A nanobody against a bacterial GNAT acetyltransferase domain

A lysine stood out on one strand of the target, a bacterial acetyltransferase (GNAT) domain-containing protein. The starting nanobody met both sides of its character, laying a tyrosine against the long side chain and pairing a glutamate with its charge. All structures and outcomes here came from a structural model and remain predictions, plausible but untested by experiment.

Target sequence: MFMESRNQLSEQMKKCHFSDWERVFAALDGDHIAGYCTLAKTDCIPDVSYTPYIGFVFVGEQYRSNQLSEKLILSALAYAKELGFDKAYLVSDHVNLYEKYGFVKIDEKEAPWGAMDTIFMHLT

Starting nanobody, numbered sequentially along its chain: QVQLQESGGGLVQAGGSLRLSCAVSGISSSKVNMYWYRQAPGKQRELVAIIALEGYTKYADSAKGRFTISRDNTKNTVYLQMDNLKPEDTAVYYCNAENSRGPYWGQGTQVTVSS

That lysine was target K87, and its partners were binder Y35 in CDR1 and E98 in CDR3. Beyond E98, CDR3 followed the target loop from V48 to Y50, while CDR2 faced the strand beginning at target V104.

The first round, I50R/Y56M in CDR2, came out behind the start in the prediction. Binder I50 had grazed target M121 and L123, and Y56 had rested on target V104. The variant could not be placed reliably. Arginine may have been unwelcome on this nonpolar patch, though losing the tyrosine ring could also have mattered.

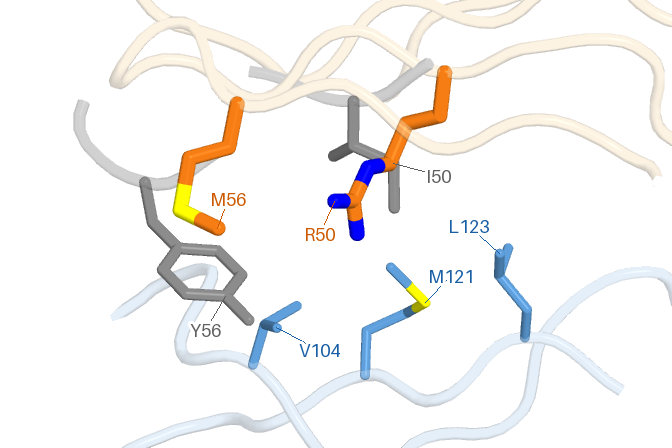
I50R/Y56M is shown with old side chains in gray, new ones in orange, and target V104, M121 and L123 in blue. Each close-up shows one of several predicted models, with close polar atoms joined by dashes; the description keeps to bonds found in a majority of the models.

L53G/S100W also fell behind the starting design. L53 in CDR2 had only brushed target I106, but S100 in CDR3 had nestled against target V48 and Y50, hydrogen bonding to S49, Y50 and K109. No dependable binding mode emerged, perhaps because tryptophan was too large for the serine's niche.

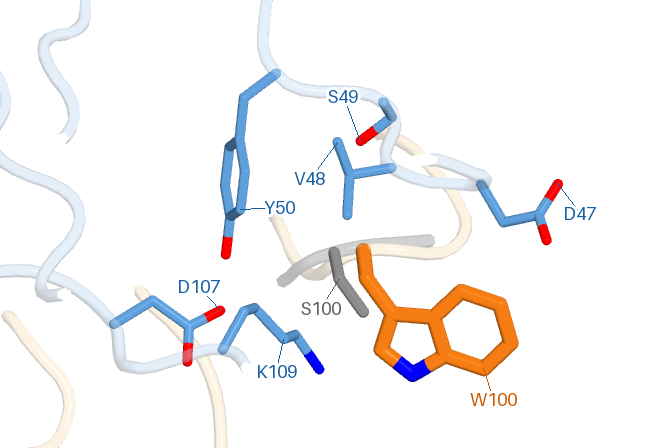
S100W is shown with target D47, V48, S49, Y50, D107 and K109.

In the third round, M34I/L53K/E54Y came out ahead in the prediction and became the current lead. In CDR2, K53 replaced the leucine's glancing contact with packing and a salt bridge to target D107. Y54 gave up the glutamate's salt bridge to target K105 and lay along K105, I106 and D107, as a broad ring can on an exposed strand. Position 34 in CDR1 made no lasting contact before or after. The CDR2 swaps were the likelier cause, although this round did not separate the three.

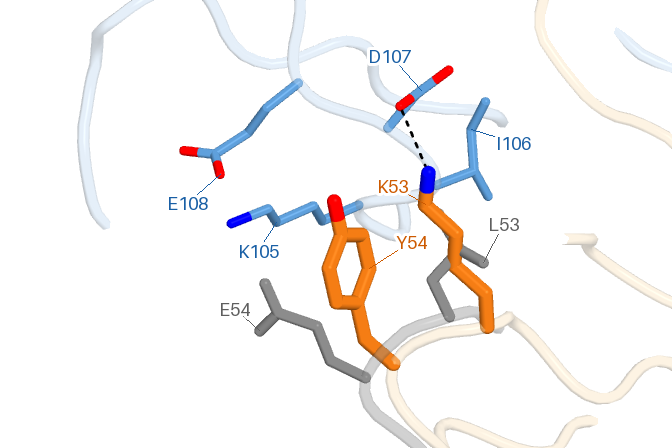
E54Y and L53K appear beside target K105, I106, D107 and E108.

Y35F/Y54V/G102A finished far behind the current lead. Binder Y35 had leaned on target K87, Y54 had covered the strand, and binder G102 in CDR3 had hydrogen bonded through its backbone to target S49. With no trustworthy structure for the variant, the lost hydroxyl, the lost ring and the less flexible backbone all remained possible causes.

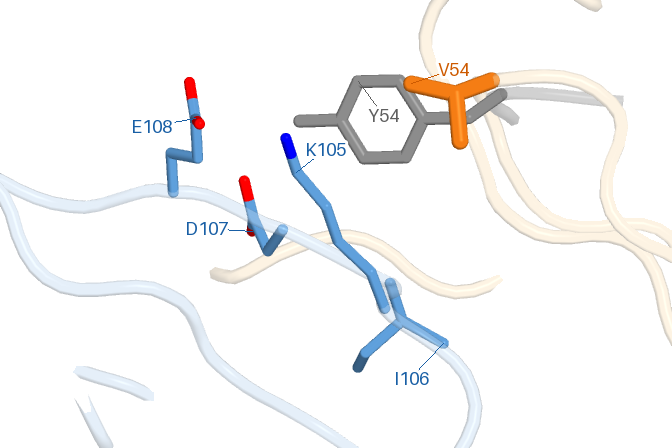
Y54V is drawn with target K105, I106, D107 and E108.

The fifth round tried Y56V/E98Y/N99Y, which the prediction put far behind. Binder E98 had packed against target Y50 and Y89, hydrogen bonded to Y89 and paired with K87, a charge pairing that tyrosine could not supply. The other swaps altered Y56, which had touched target V104, and N99 in CDR3, whose backbone had bonded to target S49. The variant's placement was uncertain.

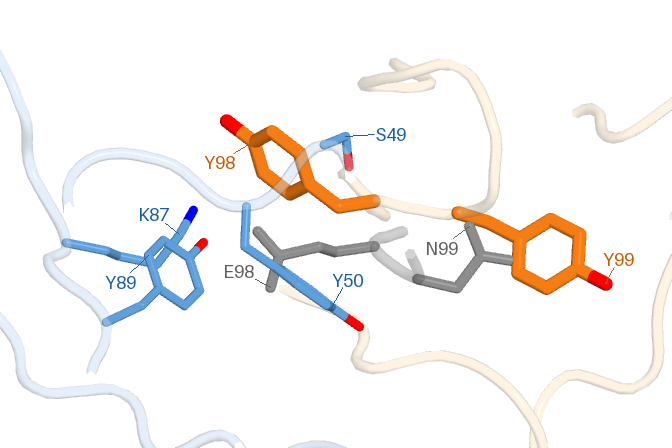
E98Y and N99Y are laid onto the earlier design's pose, with target S49, Y50, K87 and Y89.

Y56G/E98R likewise came out far behind, without a settled binding mode. Glycine removed the ring that had rested on target V104, and arginine put a positive charge where glutamate had paired with target K87. Repulsion was a reasonable inference, but its cost could not be separated from that of the glycine.

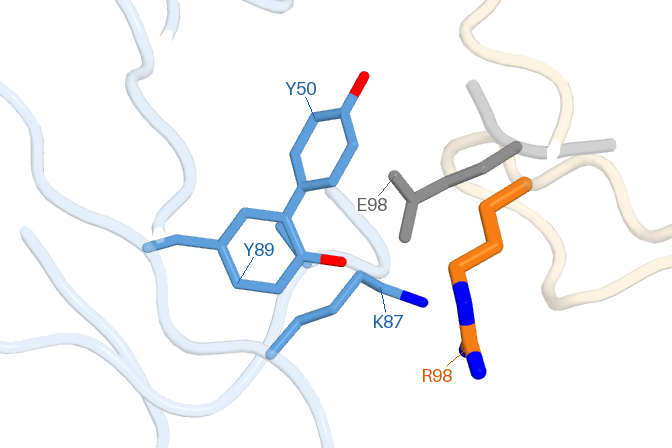
E98R is overlaid on the earlier design's pose, beside target Y50, K87 and Y89.

With Y54E/K58L, both in CDR2, the design slipped behind the current lead. The restored glutamate packed only against target K105, giving up the tyrosine's reach to I106 and D107. Binder position 58 shifted its contact from target L123 to V104. Reduced coverage of the strand may have contributed to the loss.

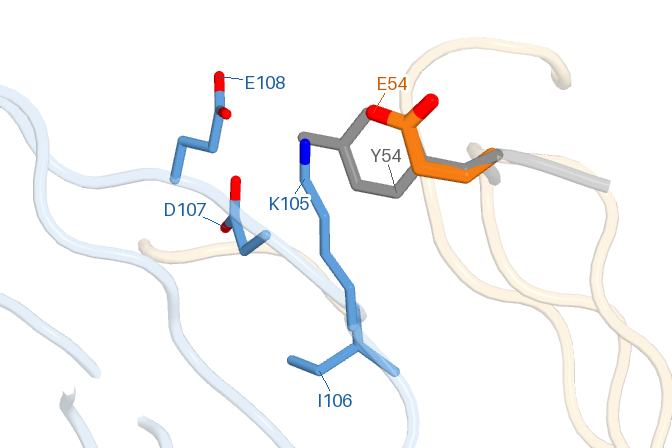
Y54E appears with target K105, I106, D107 and E108.

The eighth round, I50E/Y56F, ended far behind in the prediction. In the current lead, binder I50 sat against target M121 and L123, and Y56 against V104. The variant gave no reliable complex. Since phenylalanine kept the ring, suspicion fell on the cost of burying a charge at position 50, which would also fit the earlier arginine.

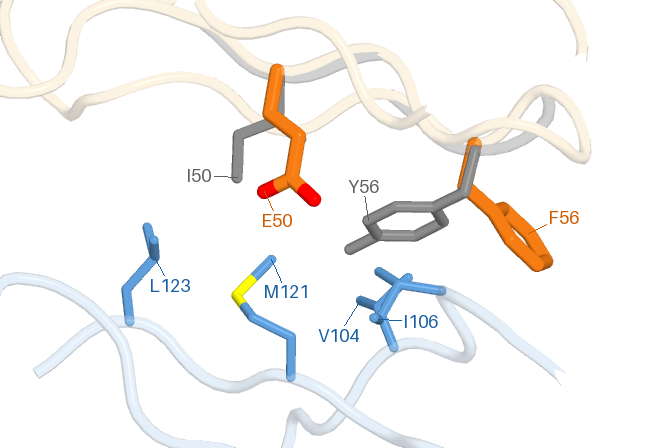
Y56F and I50E are laid onto the earlier design's pose, with target V104, I106, M121 and L123.

Y35F/Y54N/R101Q trailed the current lead by a wide margin and could not be positioned with confidence. R101 in CDR3 had scarcely reached target S49, so the more substantial changes seemed to be the hydroxyl removed near target K87 and the ring removed from the K105 to D107 stretch.

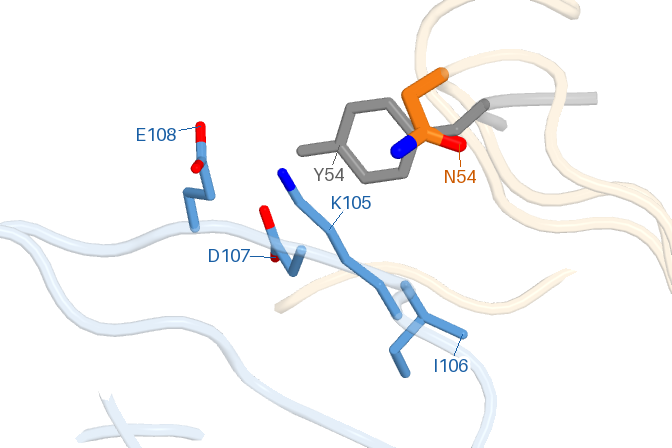
Y54N is shown beside target K105, I106, D107 and E108.

The tenth round made the single swap Y54Q, and it came out behind in the prediction. Where tyrosine had pressed on target K105, I106 and D107, glutamine only skimmed I106, D107 and E108. Binder S100 also lost its backbone hydrogen bond to target Y50. This isolated the value of Y54 and suggested that a flexible, neutral amide offered little in return for the ring's packing.

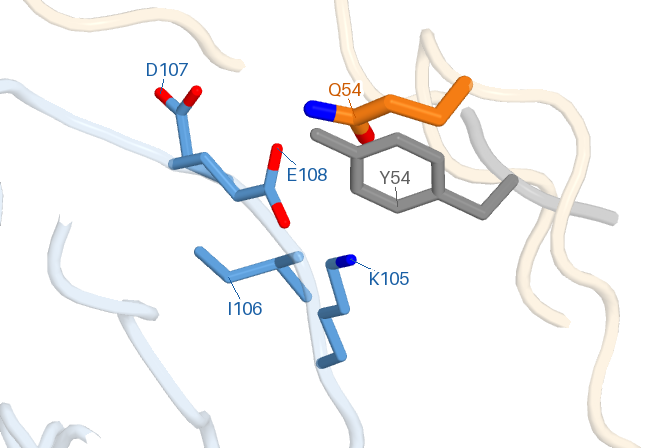
Y54Q is drawn alongside target K105, I106, D107 and E108.

Y54N/E98D landed far behind, with no credible arrangement on the target. Asparagine again removed the ring from the strand. Aspartate kept the charge at binder position 98 but was one carbon shorter, possibly too short to reach target K87 and Y89 as glutamate had. Either swap could have driven the result.

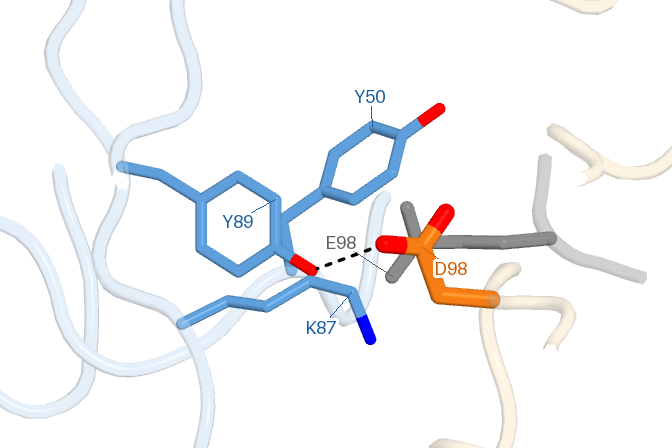
E98D appears with target Y50, K87 and Y89.

For Y35P/N99Y, the prediction placed the design behind the current lead. Proline lost the tyrosine's contact with target K87, whereas Y99 kept the hydrogen bond to target S49, which needed only its backbone. Elsewhere, binder L47 gained contact with target D86 and binder K58 with V104, but I50 left target L123, E98 stopped packing against Y89, and S100 lost a backbone bond to S49. The proline may have unsettled the middle of the interface.

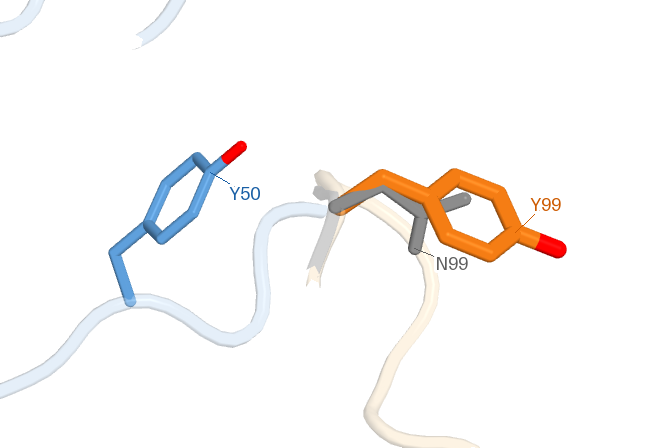
N99Y is shown with target Y50.

Y35R/S100F came out far behind in the prediction, and its new contacts could not be trusted. Arginine replaced the ring beside target K87 with a like charge. Phenylalanine, like tryptophan before it, brought bulk to where serine had fitted closely against the target's V48 to Y50 loop. Both repulsion and crowding were plausible.

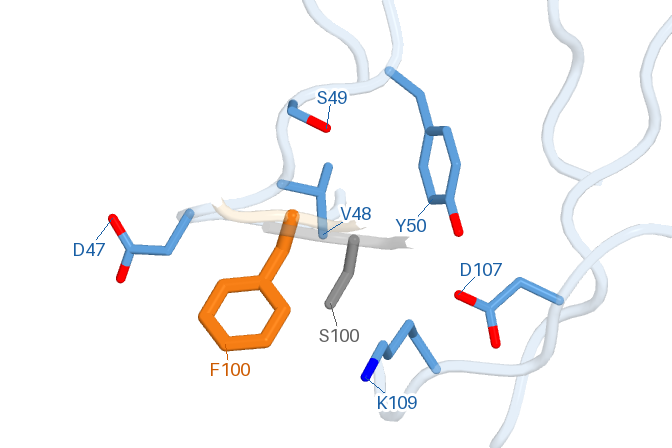
S100F is overlaid on the earlier design's pose, with target D47, V48, S49, Y50, D107 and K109.

In the fourteenth round, S29F/K58N moved ahead in the prediction and was carried forward as the current lead. Binder K58 had rested on target L123. Asparagine kept that contact, added V104 and hydrogen bonded to the backbone of target G102, a role well suited to a short amide. Binder A52 gained contact with target I106 and Y56 with K105, while I50 lost L123. Position 29 in CDR1 had no steady partner either way, making N58 the more likely, though unproven, source of the gain.

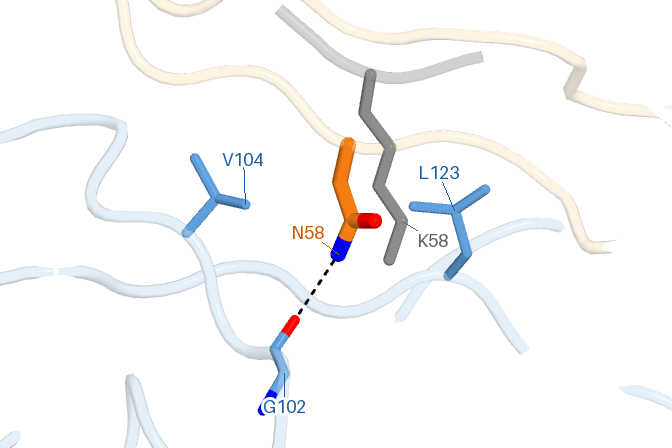
K58N is drawn with target G102, V104 and L123.

P103S, alone in CDR3, came out ahead and joined the current lead. Neither proline nor serine held a lasting contact with the target, so the contacts did not explain the predicted gain.

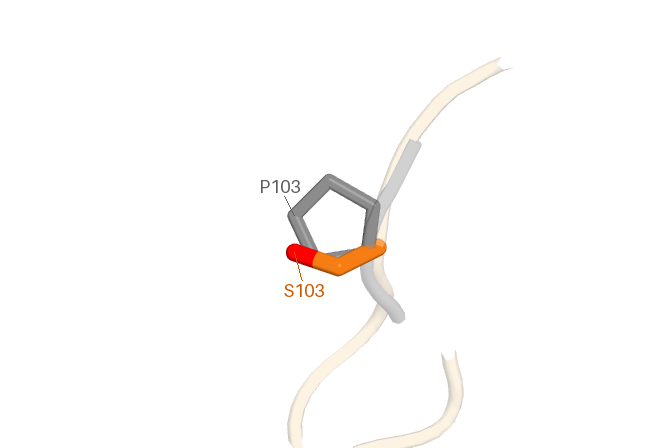
P103S is shown with no target residue close enough to be drawn.

Y54K/R101Y finished about level in the prediction, and the current lead was kept. Binder Y54 had by then added a hydrogen bond to the backbone of target E108 to its packing along the strand. Lysine exchanged these for a salt bridge with E108, and binder I50 gained contact with target V104. Position 101 still only grazed target S49. A charge pair may thus have compensated for the ring, though the lysine was not tried alone.

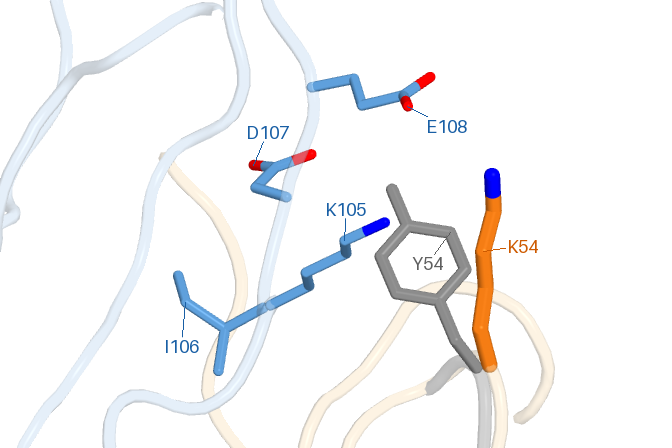
Y54K appears beside target K105, I106, D107 and E108.

The best design overall carried S29F/M34I/L53K/E54Y/K58N/P103S. It came out far ahead of the start in the prediction, with a confidently modelled interface.

Final sequence: QVQLQESGGGLVQAGGSLRLSCAVSGISFSKVNIYWYRQAPGKQRELVAIIAKYGYTNYADSAKGRFTISRDNTKNTVYLQMDNLKPEDTAVYYCNAENSRGSYWGQGTQVTVSS

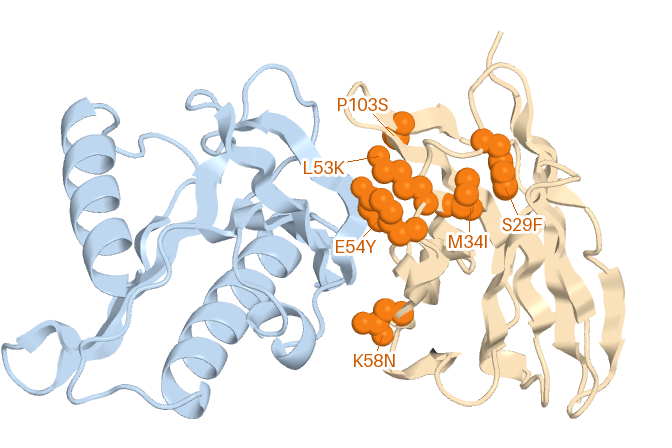
The whole final complex is shown with the target in pale blue, the binder in pale orange and the side chains that differ from the start as orange spheres.

At the center of this site, the predictions favored keeping binder E98 against target K87, Y89 and Y50, and Y35 against K87 and M121. Framework residues supported them, with Y37 hydrogen bonding to target K87, R45 pairing with D86 and L47 resting on K87 and L123. Along the target's V48 to Y50 loop, they favored a small serine at binder position 100, with backbone hydrogen bonds from it and from binder G102.

Along the target's V104 to E108 strand, the preferred design kept binder N33 bonded to the I106 backbone and Y56 against K105. It offered a positive charge at position 53 for target D107, a tyrosine at 54 (or perhaps a lysine reaching E108), and a short amide at 58 for the backbone of target G102. Binder position 50 stayed nonpolar over target M121 and L123, and serine was preferred to proline at binder position 103.

The predictions disfavored binders with a charge at 50, a large aromatic at 100, valine, glutamate or a neutral amide at 54, or replacements for Y35, Y56 and E98. Apart from Y54Q, those warnings came from combined swaps and were less certain for any one position.